User: Which surface of the target does this binder cover? The target is ubiquitinyl hydrolase 1 from Streptococcaceae, possibly just one domain, and the binder is an 87-residue minibinder.

Target: MEERFTDLCTAHKLANIFEYEPKTVQNYISQMRRDPEYGKYVVGPRRHTMVSYAGFYDYWISKGEKQREML

Starting binder: HLPLLSEREIEELIRAGEDLAENDPDMSPEDRAELRRFIREYKATRSKFILYVLNSFYIVYMGPKLGVSPDEIDRLMDEAHIRVFGQ

Modelled complex:
């Protein structure tokens, strides 16, 4: 049985991991929440939103792939 | 390593969440729908990670109604995260 949300992170924790400013991470999370594929990884009340680490990493990778496709 | 909520505390949390989802005038439609969905998912799975999400909604929406300061809300949220995820 797969358990969901075993890897929830706050924006602050993701900012430390990726060496981003917290605002940059919050912008990524806001984009994910609105994305039809990645919104499922973003949970919690809007003032204290959390995100799956695996979902955030996959979203980050997908943005890099889209940039390469434009070449 | 820290104990999760007792069965009675869980029952109270679910009842409070249902009341918030139905009656809270300040909850956005999106938060209301998410809360309803996670209540259903908790009843179906009994996952401690879903319970953490429900507890987060409770702290954020009930805390101010109970006079809990924003700083104390942040502290409660951090404590809950540590209890479930272990650090």
């Amino acid at each position: 049985m797969e358990e969901r949300f075993t890897d929830l992170c706050t924006a602050h924790k993701l900012a430390n991991i990726f060496e981003y400013e917290p605002k940059t991470v919050q912008n990524y999370i806001s984009q994910m929440r609105r994305d039809p594929e990645y919104g499922k990884y973003v949970v919690g009340p809007r003032r204290h939103t959390m995100v799956s680490y695996a979902g955030f990493y996959d979203y980050w990778i997908s943005k890099g792939e889209k940039q390469r496709e434009m070449l | 390593h820290l104990p999760l909520l007792s069965e009675r505390e869980i029952e109270e949390l679910i009842r409070a969440g249902e009341d918030l989802a139905e009656n809270d005038p300040d909850m956005s439609p999106e938060d209301r729908a998410e809360l309803r969905r996670f209540i259903r998912e908790y009843k179906a799975t009994r996952s401690k990670f879903i319970l953490y999400v429900l507890n987060s909604f409770y702290i954020v929406y009930m805390g101010p109604k109970l006079g809990v300061s924003p700083d104390e809300i942040d502290r409660l949220m951090d404590e809950a995260h540590i209890r479930v995820f272990g650090q």

Expert: It covers mostly loops: a hydrophobic patch around the target's Phe5, Thr6 and Leu8, and a stretch from Val43 to Met50. The binder's second, third and fourth helices lie against them. All structures and outcomes here come from computation, not experiment.

User: The first round changes the binder's phenylalanine 57 to alanine and valine 60 to glutamate. Is predicted binding worse?

Expert: Both sit on helix 3 against the target's Pro45, with Phe57 also covering its Gly44 and Val60 its His48. Yes, predicted binding is far worse. No reliable pose emerges, but removing a ring and adding a charge probably spoils nonpolar packing. The start remains the working design.

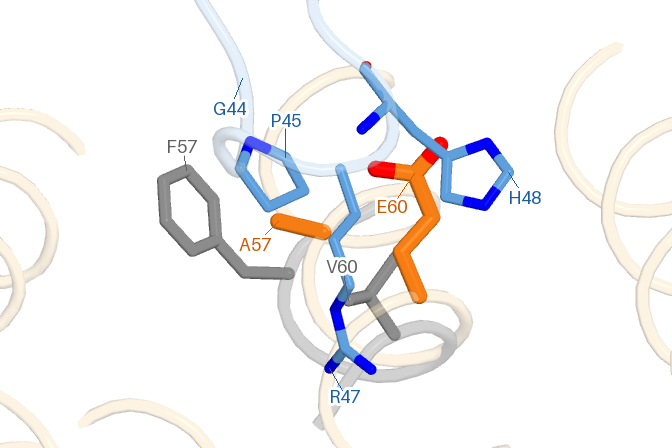
Phenylalanine 57 to alanine and valine 60 to glutamate on the earlier pose, with old side chains gray, new ones orange, and target Gly44, Pro45 and His48 blue. These views use one predicted model apiece and draw its polar contacts as dashes; some don't hold up in repeat predictions, and the text doesn't count them.

User: My colleague expects weaker binding from glutamate 41 to asparagine with isoleucine 50 to threonine. Do you agree?

Expert: Glu41 forms a salt bridge with target Arg4, and Ile50 rests against target Phe5. Yes, modelled binding is much weaker. The pose is uncertain; lost charge pairing, lost hydrophobic cover or both could be responsible.

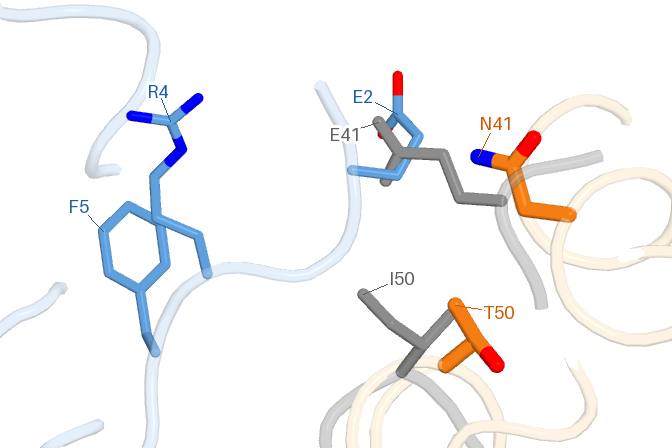
Glutamate 41 to asparagine and isoleucine 50 to threonine, near target Arg4 and Phe5.

User: Does serine 56 to tyrosine with valine 60 to alanine enhance predicted affinity?

Expert: Ser56 grazes target Pro45 and Met50, while Val60 meets target Pro45 and His48. No, predicted affinity is diminished. Without a dependable pose, I can only suggest that tyrosine crowds the loop or alanine leaves a gap.

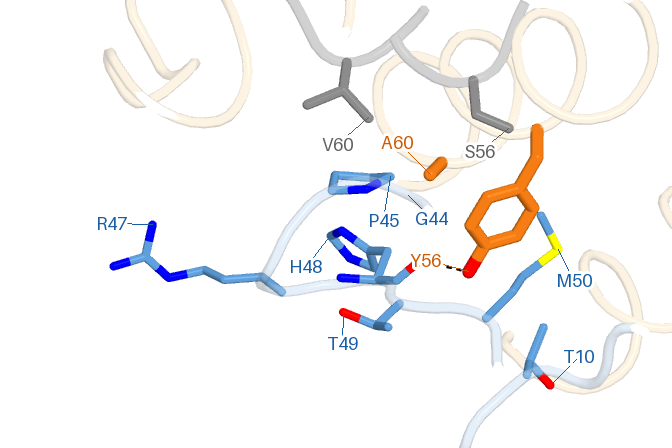
Serine 56 to tyrosine and valine 60 to alanine, near target Pro45, His48 and Met50.

User: What's the verdict on glutamate 34 to leucine with tyrosine 61 to glycine?

Expert: Glu34, on helix 2, pairs with the target's Arg33, touches its Val43 and hydrogen-bonds to its Gly44 backbone. Tyr61 brushes target Pro45 and Arg47. Unfavorable: weaker predicted binding, with no clear pose. Leucine cannot make those polar contacts, and glycine may loosen helix 3.

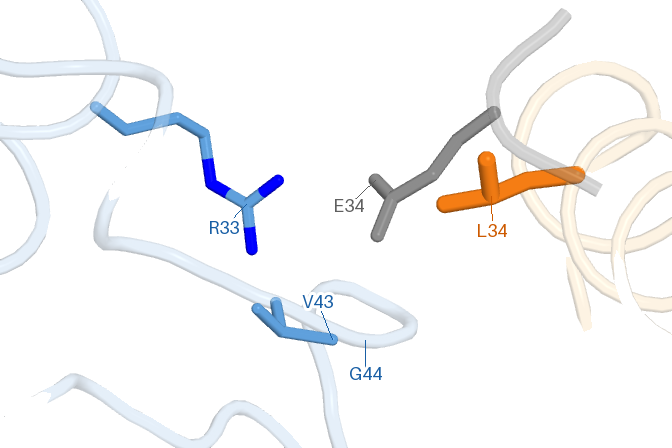
Glutamate 34 to leucine, near target Arg33, Val43 and Gly44.

User: Is the design worse after phenylalanine 49 to glutamine and histidine 81 to asparagine?

Expert: Phe49 covers target Phe5 and Thr6, and His81, on helix 4, hydrogen-bonds to the backbone of target Leu8. Yes, it is predicted to bind far worse. Placement is unresolved, though smaller polar groups plausibly suit this greasy patch poorly.

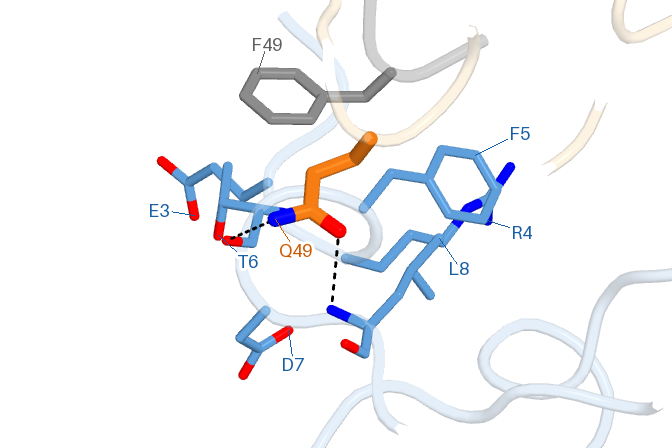
Phenylalanine 49 to glutamine, near target Phe5 and Thr6.

User: My colleague predicts poorer binding for phenylalanine 49 to methionine with tyrosine 61 to phenylalanine. Is that so?

Expert: Phe49 lies on target Phe5 and Thr6; Tyr61 only skims target Pro45 and Arg47. Yes, computed binding is poorer, and the pose is unreliable. Both substitutions are conservative, so ring shape at 49 or the hydroxyl at 61 may matter.

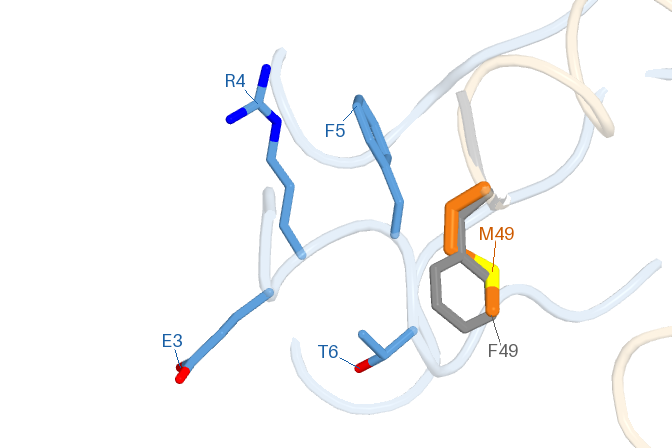
Phenylalanine 49 to methionine, near target Phe5 and Thr6.

User: Does glutamate 41 to tryptophan with serine 56 to phenylalanine raise modelled affinity?

Expert: Glu41 pairs with target Arg4, and Ser56 just reaches target Pro45 and Met50. No, modelled affinity falls. There is no trustworthy pose, but the lost charge or added bulk could explain it.

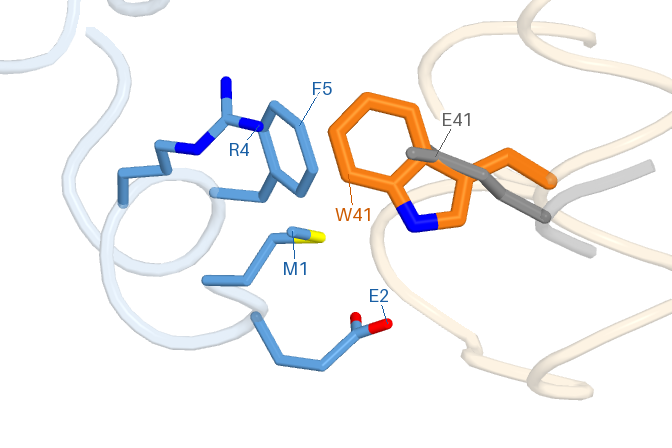
Glutamate 41 to tryptophan, near target Arg4 and Phe5.

User: What's the verdict on aspartate 31 to glutamine with glutamate 34 to arginine?

Expert: Asp31 lightly touches target Gly44 through Arg46, and Glu34 engages target Arg33, Val43 and Gly44. Unfavorable: much weaker predicted binding, without a settled pose. Removing two acids and adding a positive charge near target arginines probably brings repulsion.

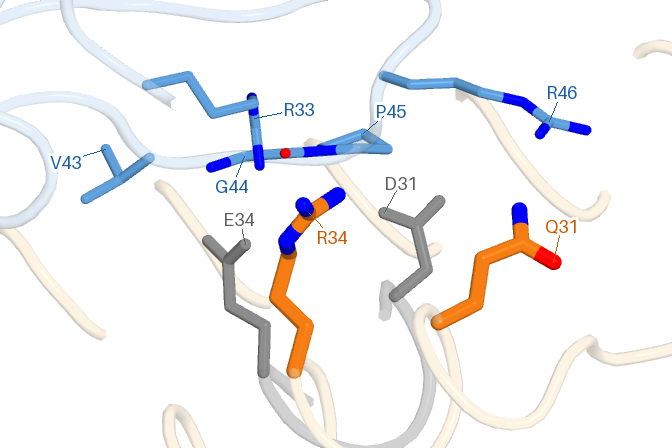
Aspartate 31 to glutamine and glutamate 34 to arginine on the earlier pose, near target Arg33, Gly44 and Arg46.

User: Do phenylalanine 49 to methionine and phenylalanine 85 to threonine make the design worse?

Expert: Phe49 contacts target Phe5 and Thr6, and Phe85, on helix 4, contacts target Thr6 and Leu8. Yes, expected binding is worse. The pose is doubtful, but losing both rings may leave that patch poorly covered. The working design is still the start.

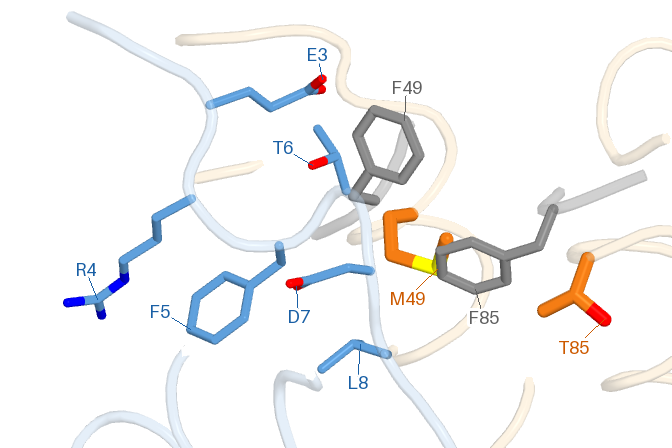
Phenylalanine 49 to methionine and phenylalanine 85 to threonine, near target Phe5, Thr6 and Leu8.

User: My colleague expects phenylalanine 57 to histidine with phenylalanine 85 to leucine to weaken binding. Your opinion?

Expert: Phe57 covers target Gly44 and Pro45, and Phe85 covers target Thr6 and Leu8. No, predicted binding is far stronger, and this becomes the working design. The binder shifts, with His57 on target Pro45 and Leu85 on target Thr6. Binder Tyr52 leaves the target's Met50, gaining its Phe5, Thr6 and a hydrogen bond to its Leu8 backbone. Binder Glu34 loses its salt bridge, and Phe49 loses target Phe5. The smaller side chains may allow better seating, though neither can be credited alone.

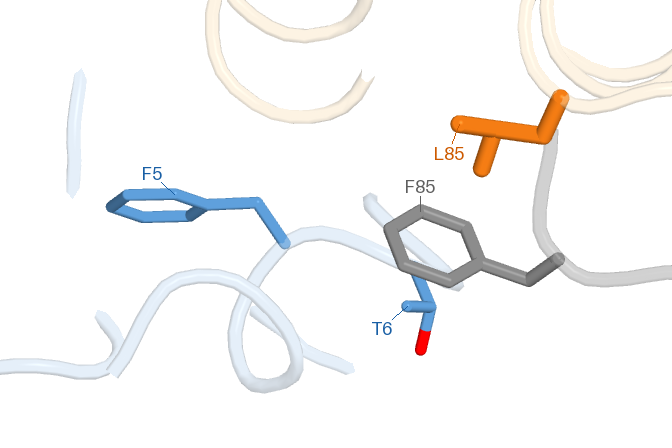
Phenylalanine 85 to leucine, with the old binder laid onto the new pose, near target Phe5 and Thr6.

User: Does aspartate 31 to glutamate with aspartate 71 to glycine enhance computed affinity?

Expert: Asp31 now rests on target Pro45, while Asp71, on helix 4, grazes target His12 and Asn16. No, computed affinity is greatly diminished. Glu31 keeps that proline contact and Gly71 skims the histidine, but binder Glu34 stops packing against target Gly44, and binder Val60 and Pro64 lose contacts with target His48. The longer acid may displace the binder, or glycine may destabilize its helix.

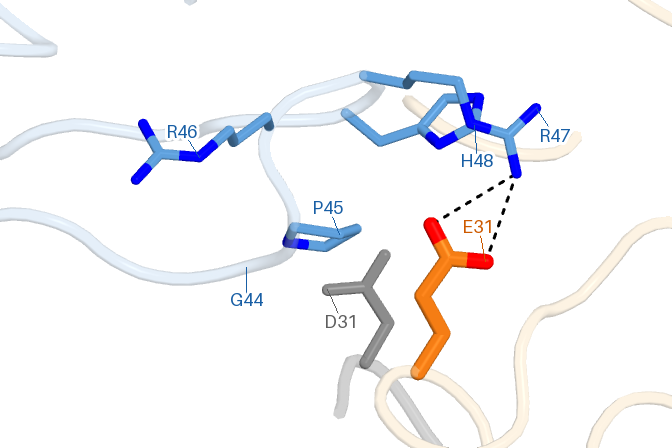
Aspartate 31 to glutamate, near target Pro45 and Arg46.

User: What's the verdict on methionine 77 to valine with histidine 81 to tyrosine?

Expert: Met77, on helix 4, spans target Leu8 and Met50, and His81 now hydrogen-bonds to the backbone of target Thr6. Unfavorable: much weaker modelled binding. Val77 reaches only the leucine, and Tyr81 touches the threonine without that bond. Binder Phe49 and Tyr52 gain contacts, but helix 2 loses target Gly44 and Phe5. Valine may be too short, or tyrosine too large.

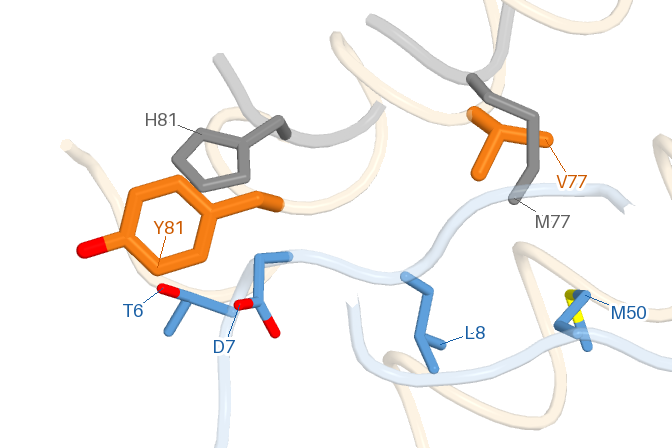
Methionine 77 to valine and histidine 81 to tyrosine, near target Thr6, Leu8 and Met50.

User: Is the design worse after glutamate 34 to lysine and methionine 77 to phenylalanine?

Expert: Glu34 hydrogen-bonds to the backbone of target Gly44, and Met77 lies against target Leu8 and Met50. Yes, predicted binding is far worse, with no convincing pose. Lysine cannot accept a hydrogen bond, and a rigid ring may not fit where methionine bends.

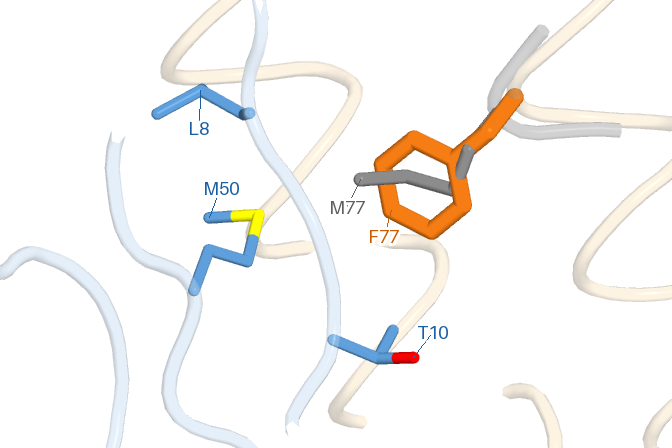
Methionine 77 to phenylalanine on the earlier pose, near target Leu8 and Met50.

User: My colleague predicts a loss from phenylalanine 38 to alanine with aspartate 71 to serine. Does that hold?

Expert: Phe38, on helix 2, meets target Phe5, and Asp71 brushes target His12 and Asn16. Yes, computed binding is much poorer. The pose changes, and neither new residue holds a steady contact. Losing the ring seems the likelier cause, though this round doesn't isolate it.

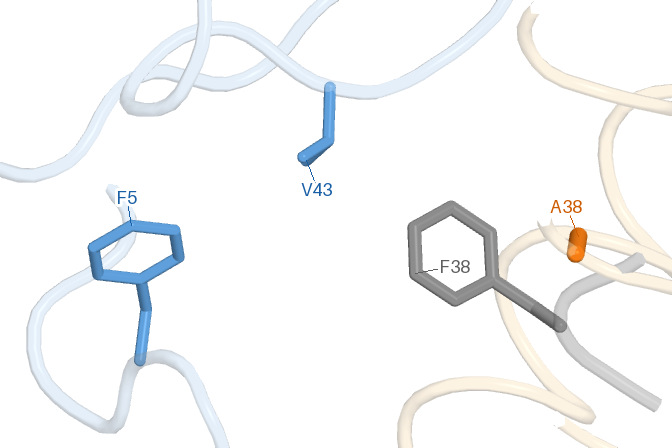
Phenylalanine 38 to alanine, near target Phe5 and Val43.

User: Does histidine 57 to tryptophan with aspartate 71 to glutamine enhance predicted affinity?

Expert: His57 sits on target Pro45, and Asp71 hardly reaches target His12 and Asn16. Yes, predicted affinity is enhanced, and both substitutions carry forward. Trp57 covers target Gly44 and Pro45, and Gln71 leans on target His12. Binder Asp31 gains a hydrogen bond to the backbone of target Arg46, and Val60 trades its backbone bond to target His48 for contact with the proline. Binder Phe38 and Ile50 lose target Phe5. A broad ring plausibly suits the exposed glycine and proline surface.

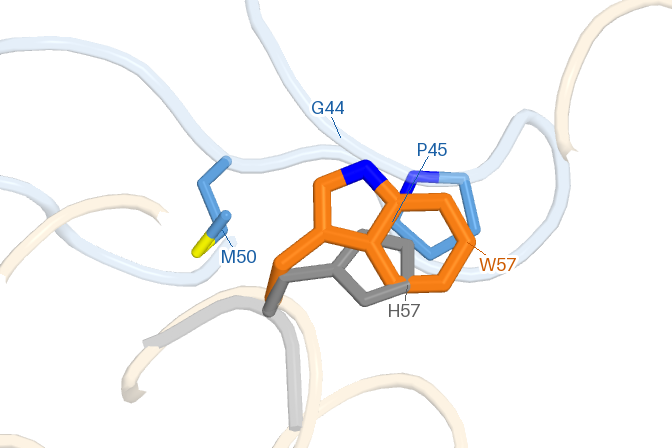
Histidine 57 to tryptophan, near target Gly44 and Pro45.

User: What's the verdict on tyrosine 52 to methionine with glutamine 71 to aspartate?

Expert: Tyr52, on helix 3, touches target Phe5, Thr6 and Leu8, hydrogen-bonding to that leucine's backbone; Gln71 contacts target His12. Favorable: stronger predicted binding, giving a new working design. Both new residues make only glancing contact, yet binder Phe38, Phe49 and Ile50 regain target Phe5. Removing the bulky tyrosine may let them close in.

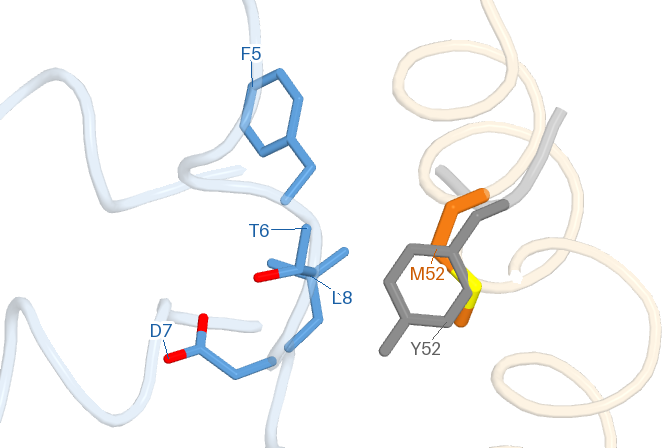
Tyrosine 52 to methionine, near target Phe5, Thr6 and Leu8.

User: Is the design worse after aspartate 31 to tyrosine and phenylalanine 38 to methionine?

Expert: Asp31 touches the target's Pro45 and bonds to its Arg46 backbone; Phe38 covers target Phe5 and Val43. Yes, modelled binding is far worse. Tyr31 keeps only the proline, and Met38 has no stable contact. Binder Tyr61 gains target His48, but Glu34 loses target Gly44 and Trp57 loses target Pro45. Helix 2 probably loses its anchorage.

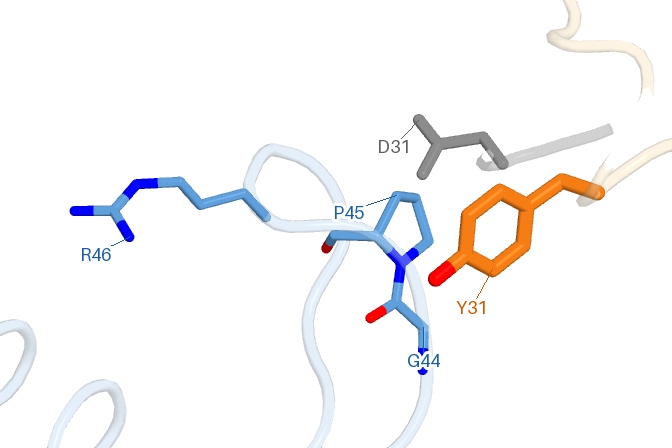
Aspartate 31 to tyrosine, near target Pro45 and Arg46.

User: My colleague expects poorer binding from aspartate 71 to alanine with aspartate 74 to threonine. Would you agree?

Expert: Asp71 skims target His12 and Asn16, whereas Asp74 hydrogen-bonds to the target's Thr10, His12 and Lys13 backbone. Yes, predicted binding is much poorer. No firm pose emerges, but neutral, branched threonine probably cannot sustain that network.

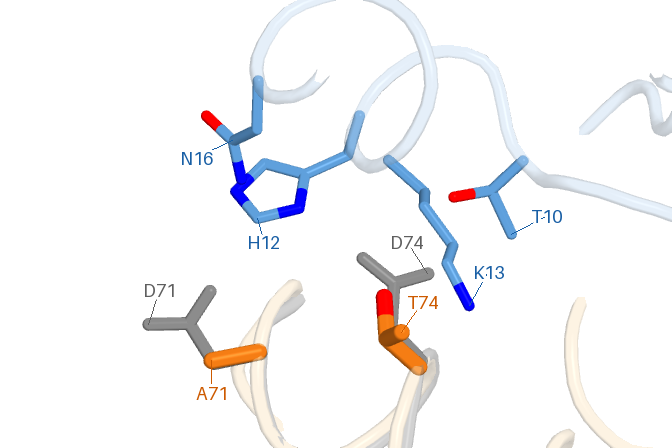
Aspartate 71 to alanine and aspartate 74 to threonine on the earlier pose, near target Thr10, His12 and Lys13.

User: What's the verdict on phenylalanine 38 to aspartate with histidine 81 to methionine?

Expert: Phe38 covers target Phe5 and Val43, and His81 touches target Leu8 and bonds to its backbone. Unfavorable: much weaker computed binding. In a shifted pose, Asp38 touches the target's Val43 and bonds to its Gly44 backbone, while Met81 moves to target Thr10 and Met50. Binder Asp31 and Glu34 exchange backbone hydrogen bonds for salt bridges, which apparently cannot make up for the lost contacts.

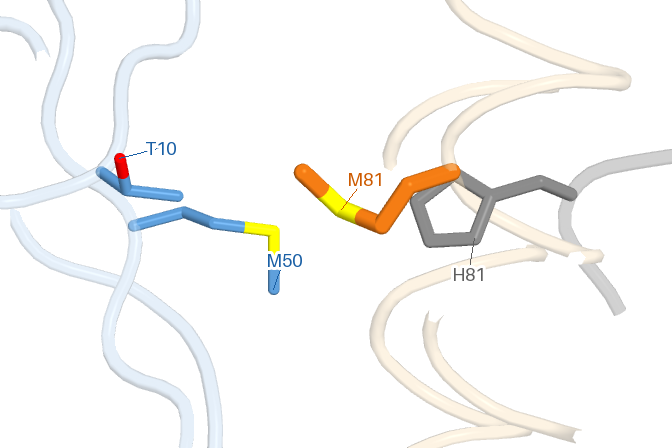
Histidine 81 to methionine, with the old binder laid onto the new pose, near target Thr10 and Met50.

User: Which design is best overall?

Expert: The one carrying tyrosine 52 to methionine, phenylalanine 57 to tryptophan and phenylalanine 85 to leucine. It is predicted to bind far better than the start, with a confidently modelled interface.

Final binder: HLPLLSEREIEELIRAGEDLAENDPDMSPEDRAELRRFIREYKATRSKFILMVLNSWYIVYMGPKLGVSPDEIDRLMDEAHIRVLGQ

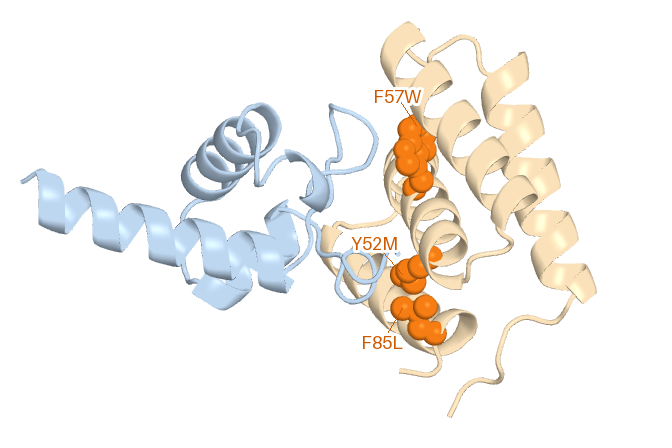
The final complex, target pale blue and binder pale orange, with side chains that differ from the start as orange spheres.

User: So what does this target want from a binder?

Expert: Substitutions come in pairs here, so single-position preferences are inferences. The predictions favor hydrophobic cover of target Phe5 by binder Phe38, Phe49, Ile50 and Val53, with methionine nearby at 52 and leucine at 85 against target Thr6. Over target Gly44 and Pro45 they favor a ring at 57, tryptophan in the best design, alongside valine at 60 and a small residue at 56. Flexible Met77 spans target Leu8 and Met50.

They also favor polar side chains that reach the target's backbone: binder Asp31, Glu34, Asp74 and His81. They disfavor positive charge at 34, glycine in the helices, bulky rings at 56 or 77, giving up phenylalanine at 38 or 49, and tiny or charged replacements in the hydrophobic contacts.